Q: The target is a SLAP domain-containing protein, with this sequence: MQKLQYESSWDKTLSNKDRKIIEGIFLETSLLNQNRIQFTSLWQAMNHKGELLVTVLVHNFSHQDCSFMNKKLRYMENNEIIAEHTFTLPSLIVQPETSMPWTFIFPVEVLKCHGSLENGRLECLDAM

The starting design is a 63-residue minibinder: MTEEEIRALFQKKSDELEAKLEKISEALGPGNDDGDQMVGQFFQLLQRELDEEMEDMLEEAAQ

Co-folded model of the target and the binder:
């Protein structure tokens, strides 16, 4: 059975309102029985430095740990590529049969165009 | 409070949050990309909480 887990800083900081949002989306998407890693969009934002913050549920439907070492991710809106970046995040490990929310921060220099921050999707371009 | 006053209050709160997190990032040192991503988690979560509080106040002011 798929489990929802929070990284320690998320668990200490996440508001009750956002917990309910994440729990609802998790319940809708945790019933998808797939043998790979998938992303479900939660929200997107820009910070004061102009960086793109893409927040997703990281679903590990597999039976092995999921790590993000040298992983190329792509953020798209309405079939338009907004940003691509290779992430190395030793602190992010998603356990088997576990979903975890996470924010991927795309640096300003990898933004290909202005996004509307609507209908955004994140995908992994590497073989998983 | 007026809508303008509420937005100004929360802009000030957001600026203070940003300043505190910049100090933490400086303490971690340059070239700490994993650390910068972790600080970024805190920023986006705390900023969302401020946005929620602001929207609640704006909603009540409109009643």
């Amino acid at each position: 059975m798929q489990k929802l887990q929070y990284e320690s800083s998320w668990d200490k900081t996440l508001s009750n309102k956002d917990r309910k949002i994440i729990e609802g989306i998790f319940l809708e998407t945790s019933l998808l029985n797939q043998n790979r890693i998938q992303f479900t969009s939660l929200w997107q934002a820009m910070n004061h430095k102009g960086e793109l913050l893409v927040t997703v549920l990281v679903h590990n439907f597999s039976h092995q740990d999921c790590s993000f070492m040298n992983k190329k991710l792509r953020y798209m809106e309405n079939n338009e590529i907004i940003a691509e970046h290779t992430f190395t995040l030793p602190s992010l490990i998603v356990q088997p049969e576990t979903s975890m929310p996470w924010t991927f921060i795309f640096p300003v220099e990898v933004l290909k165009c202005h996004g509307s921050l609507e209908n955004g999707r994140l995908e992994c371009l590497d073989a998983m | 409070m007026t809508e303008e006053e509420i937005r100004a209050l929360f802009q000030k709160k957001s600026d203070e949050l940003e300043a505190k997190l910049e100090k933490i990032s400086e303490a971690l040192g340059p070239g700490n990309d994993d650390g910068d991503q972790m600080v970024g988690q805190f920023f986006q979560l705390l900023q969302r909480e401020l946005d929620e509080e602001m929207e609640d106040m704006l909603e009540e002011a409109a009643q």

A: All the structures and binding outcomes discussed here are computed predictions, not measurements.

Q: Would replacing the starting design with its Gln41His variant give a better binder?

A: No, it is predicted to be a large setback. Gln41, in the binder's second helix, hydrogen bonds to target Trp10 and the backbone of Thr103, and rests against Trp102 and Thr103. With histidine, no reliable bound structure emerges. Its rigid ring probably cannot reproduce the bonds of glutamine's flexible amide.

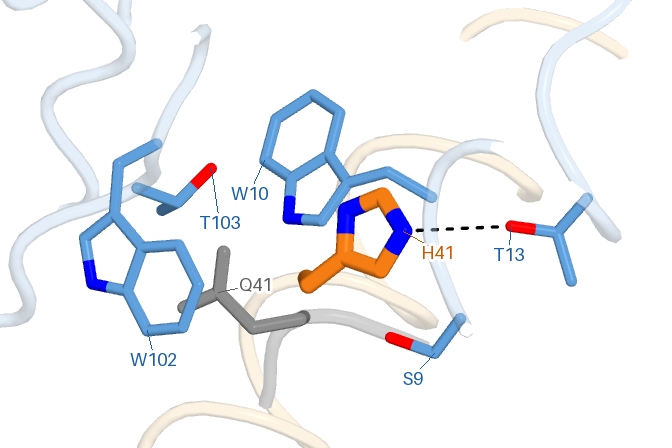
Gln41His, with the old side chain gray, the new one orange, and target Trp10, Trp102, Thr103 and their neighbours blue. Dashes in these pictures mark polar contacts in a single prediction; only those that persist from model to model count as bonds in the text.

Q: Does Glu52Asp lose or gain affinity relative to the parent sequence, the best design so far?

A: Neither, by prediction. Binder Glu52, further along the second helix, hydrogen bonds to target Ser15 and touches Lys17. The shorter aspartate loses that bond but forms a salt bridge with Lys17, plausibly an even trade. Both acids sit near the target's negative Asp18. The parent sequence stays.

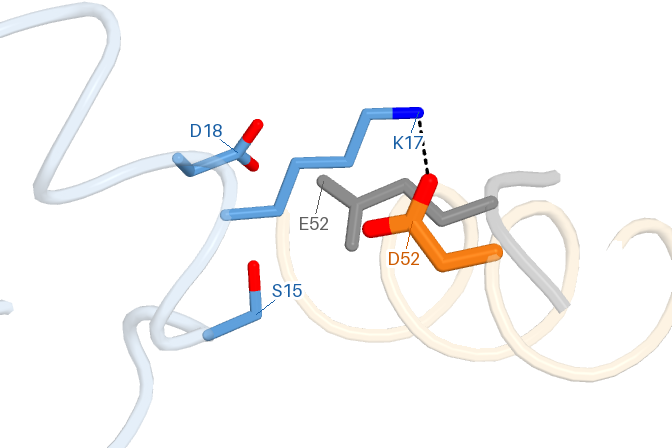
Glu52Asp beside target Ser15, Lys17 and Asp18.

Q: Is the Arg48Glu variant a stronger or weaker binder than the parent sequence?

A: Weaker, as modelled. Arg48, in the binder's second helix, forms a salt bridge with target Asp18 and lies against Trp43. Glutamate loses both contacts and likely repels Asp18. Binder Gln44 also loses its hydrogen bonds to target Trp43 and Thr103, and binder Leu45 parts from target Thr13.

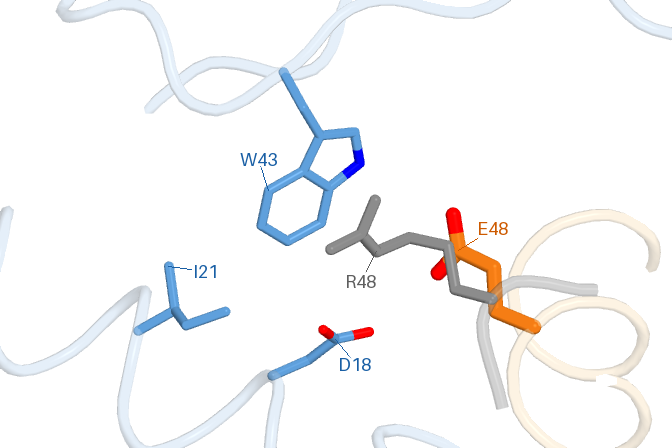
Arg48Glu with target Asp18, Ile21 and Trp43.

Q: Does the Gln41Val variant bind less well than the parent sequence?

A: Yes, it is predicted to bind less well. Its placement on the target is uncertain, but valine's short, nonpolar side chain cannot supply glutamine's hydrogen bonds to target Trp10 and Thr103, which may account for the loss.

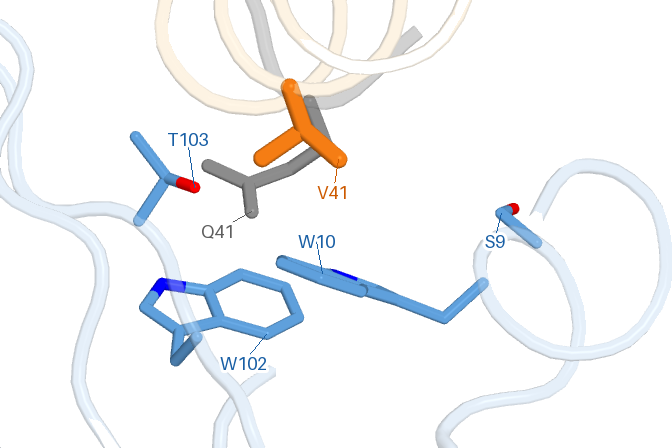
Gln41Val among target Ser9, Trp10, Trp102 and Thr103.

Q: Could Glu18Asn weaken the interaction?

A: Unlikely; it is expected to strengthen it greatly, and this variant becomes the parent sequence. At this position in the binder's first helix, both side chains touch and hydrogen bond to target His48. Binder Leu21 now meets His48 too. The shorter, neutral amide may let the helix settle closer, though the contacts hardly explain so large a gain.

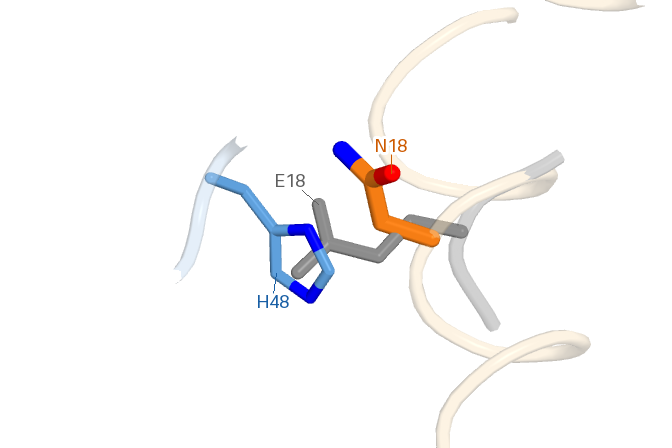
Glu18Asn next to target His48.

Q: Would adding Glu52Tyr improve the new parent sequence?

A: No, it is a lateral step in the predictions and is not kept. Tyrosine still touches target Lys17, and exchanges the bond to Ser15 for packing and a hydrogen bond with Asp18. Binder Leu45 and Arg48 gain packing against target Leu14 and Asp18, respectively. Extra contacts need not bring a net benefit.

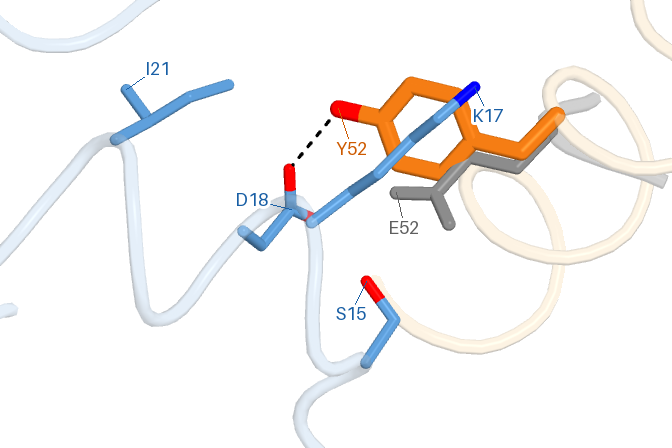
Glu52Tyr with target Ser15, Lys17, Asp18 and Ile21.

Q: Does Met38Val gain or lose affinity?

A: It loses predicted affinity. Met38, in the binder's second helix, nestles against target Ser91 and Trp102, which valine only grazes. Binder Phe42 gains contact with target Ser9, but binder Gln44 loses a hydrogen bond to target Thr55. Valine's branching near the backbone, generally unfavorable in helices, may contribute.

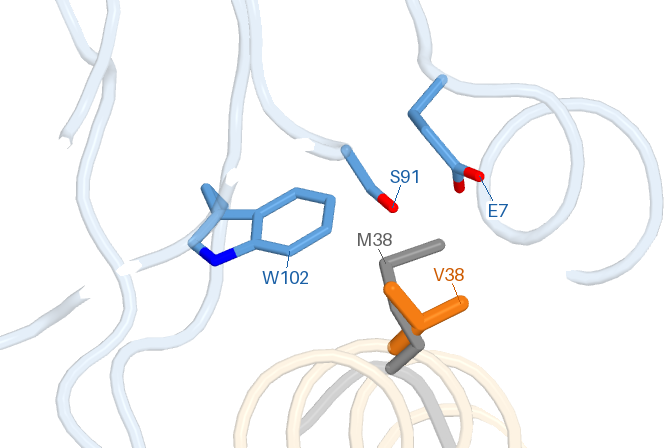
Met38Val near target Glu7, Ser91 and Trp102.

Q: Is the Phe42Pro variant stronger or weaker than the parent sequence?

A: Stronger, by prediction, and the edit is carried forward. In the binder's second helix, Phe42 touches target Thr13, while proline meets both Ser9 and Thr13. Binder Asp34 gains a hydrogen bond to the backbone of target Ser91, and binder Gln44 and Leu45 gain packing against target Thr103 and Leu14. Binder Leu21 loses target His48, and Gln44 loses target Leu53 and Thr55. Proline usually disturbs helices, but here it may reseat this one favorably.

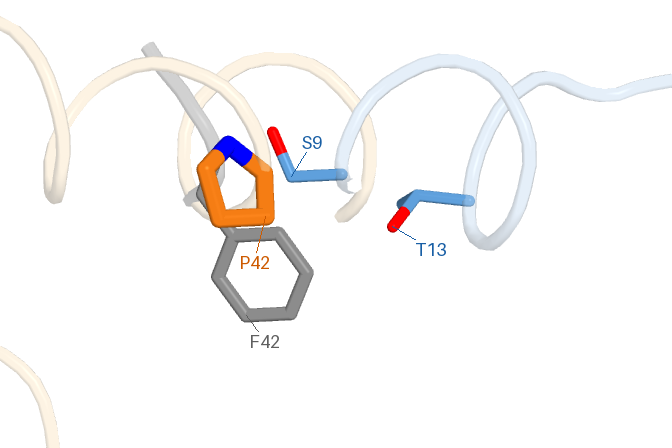
Phe42Pro beside target Ser9 and Thr13.

Q: Does the Met38Lys variant bind less well?

A: No, it is modelled to bind about as well, and methionine stays. Lysine loses contact with target Trp102 and merely brushes Ser91. Lost packing alone therefore seems not to explain the valine result. Lysine may suit the helix better, although the parent sequence also differs between these steps.

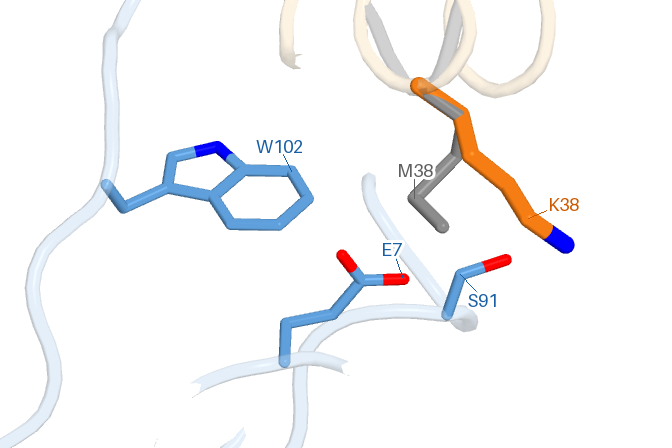
Met38Lys near target Glu7, Ser91 and Trp102.

Q: Could Glu52Pro weaken the interaction?

A: Yes, it is predicted to weaken it severely. Binder Glu52 now just sits near the like charge of target Asp18, so there is little contact to lose. Yet the variant cannot be placed on the target with confidence, suggesting that proline disrupts this stretch of helix.

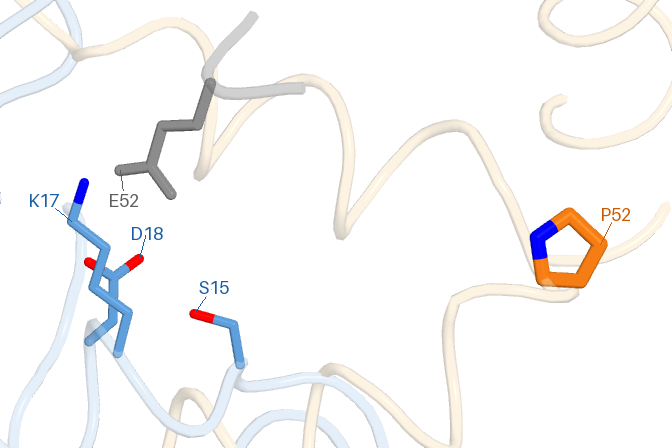
Glu52Pro laid onto the parent sequence's pose, with target Ser15, Lys17 and Asp18.

Q: Would switching to the Glu22Lys variant improve the design?

A: No, the computed result is a major setback. Glu22, in the binder's first helix, hydrogen bonds to target His48, whereas lysine finds no lasting partner. The binder shifts, its Asn18 loses the bond to His48, and its Asp34 loses contacts with target Leu89 and the Ser91 backbone. The acid probably helps hold the binder in position.

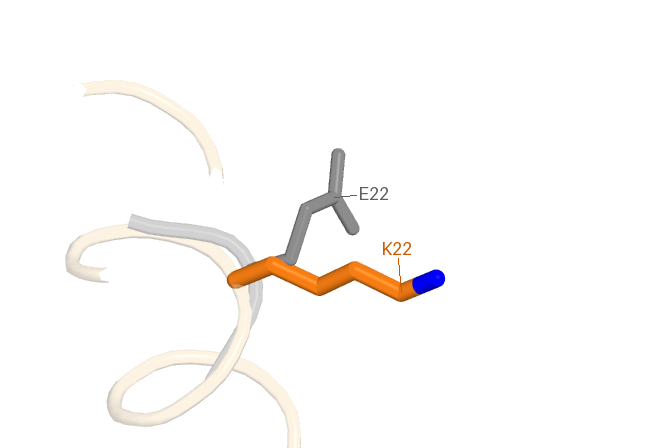
Glu22Lys, with the old binder laid onto the new pose and no target residue close enough to draw.

Q: Does Leu45Ala lose or gain affinity?

A: It loses a great deal of predicted affinity. Leu45, in the binder's second helix, fits against target Trp10, Thr13 and Leu14. The alanine variant has no dependable bound structure; a methyl group is presumably too small to fill that patch.

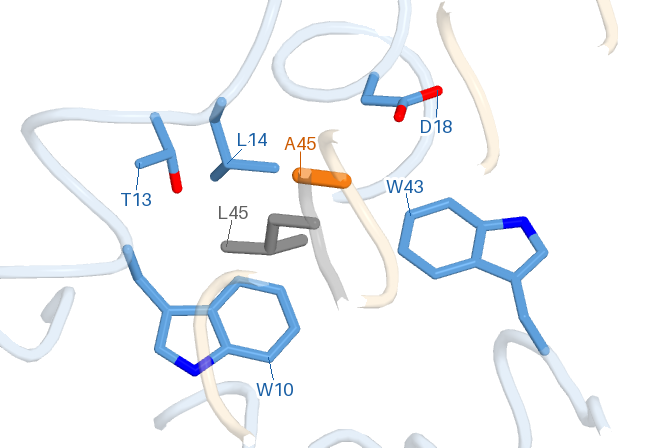
Leu45Ala among target Trp10, Thr13, Leu14 and Trp43.

Q: Does Asp33Glu make a stronger or weaker binder?

A: Stronger, as modelled, and the edit joins the parent sequence. Asp33, in the binder's second helix, has no stable contact with the target. Glutamate hydrogen bonds to target His85 and the backbone of Thr88, and leans on Leu89. The charge is unchanged, so extra reach is the likely cause. Binder Asp34 and Glu49 also gain packing against target Ser91 and Ser15, respectively.

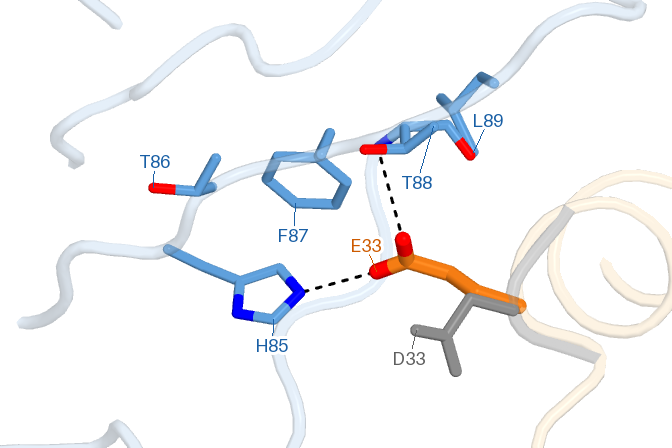
Asp33Glu alongside target His85, Phe87, Thr88 and Leu89.

Q: Does the Glu52Asn variant bind less well than this parent sequence?

A: No, it is expected to bind about equally well, and is not kept. Asparagine removes the negative charge near target Asp18 but makes no persistent contact, suggesting that the repulsion costs little.

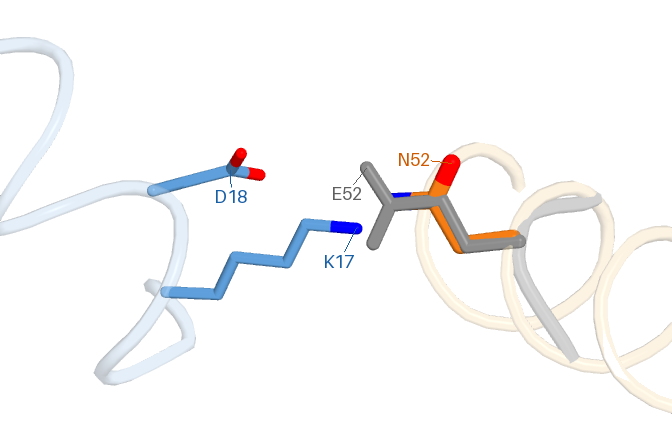
Glu52Asn near target Lys17 and Asp18.

Q: Could Leu45Lys weaken the interaction?

A: Yes, the prediction is much weaker binding. Lysine still reaches target Trp10 and Leu14, but both it and binder Pro42 lose contact with target Thr13. Burying a charge in this largely nonpolar patch is probably costly.

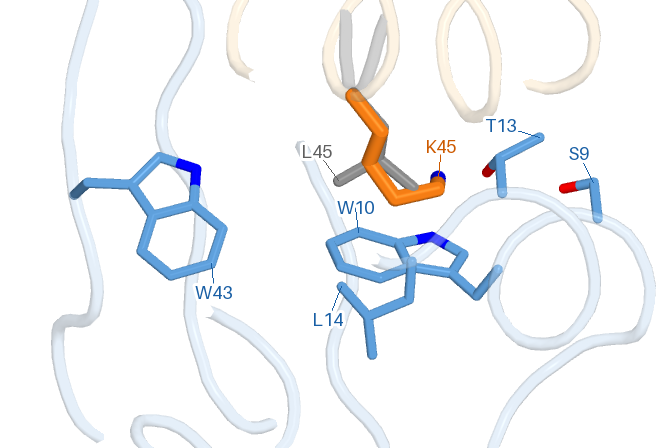
Leu45Lys among target Ser9, Trp10, Thr13 and Leu14.

Q: Would swapping the parent sequence for the Glu52Val variant be an improvement?

A: No, predicted binding is about level, so glutamate stays. Valine removes the like charge near target Asp18 and only skims Lys17, while binder Glu49 loses contact with target Ser15. These contacts appear to matter little.

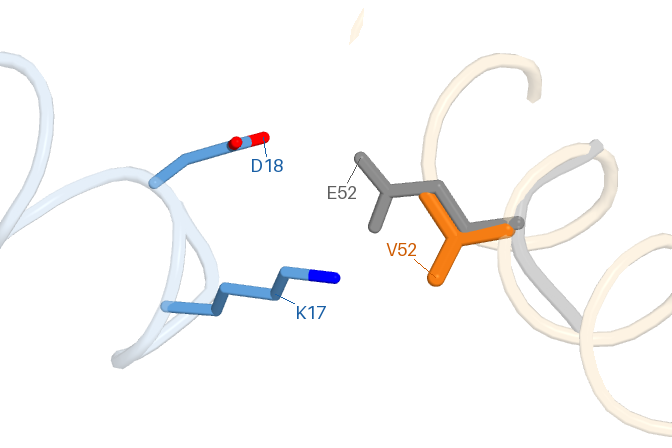
Glu52Val near target Lys17 and Asp18.

Q: Which design is best overall?

A: The one carrying Glu18Asn, Asp33Glu and Phe42Pro. It is predicted to bind far better than the start, with a confidently modelled interface: MTEEEIRALFQKKSDELNAKLEKISEALGPGNEDGDQMVGQPFQLLQRELDEEMEDMLEEAAQ

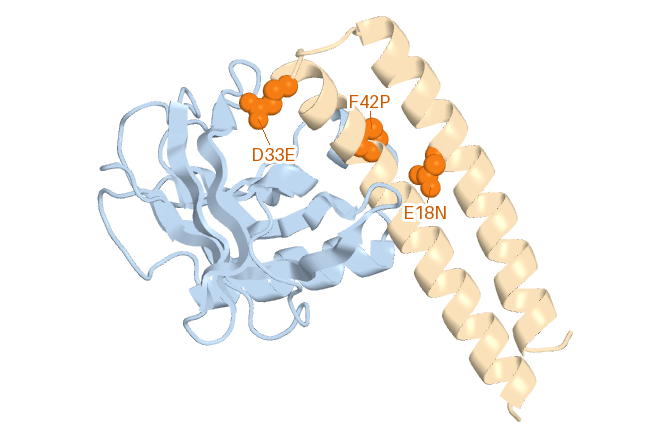
The final complex, with the target pale blue, the binder pale orange, and the side chains changed from the start as orange spheres.

Q: What does this target want from a binder?

A: Along the binder's second helix, the predictions favor glutamine at 41 to hydrogen bond with target Trp10 and Thr103, a bulky nonpolar leucine at 45 against target Trp10, Thr13 and Leu14, and a positive arginine at 48 opposite target Asp18. They also favor glutamate's reach at 33, toward target His85 and Thr88, and proline over phenylalanine at 42. On the first helix, they favor a neutral asparagine at 18 and glutamate at 22, both bonding to target His48.

Binder position 38 accepts methionine or lysine, and 52 tolerates acidic, amide, aromatic and small nonpolar side chains. The predictions argue against histidine or valine at 41, alanine or lysine at 45, charge reversal at 22 or 48, valine at 38 and proline at 52.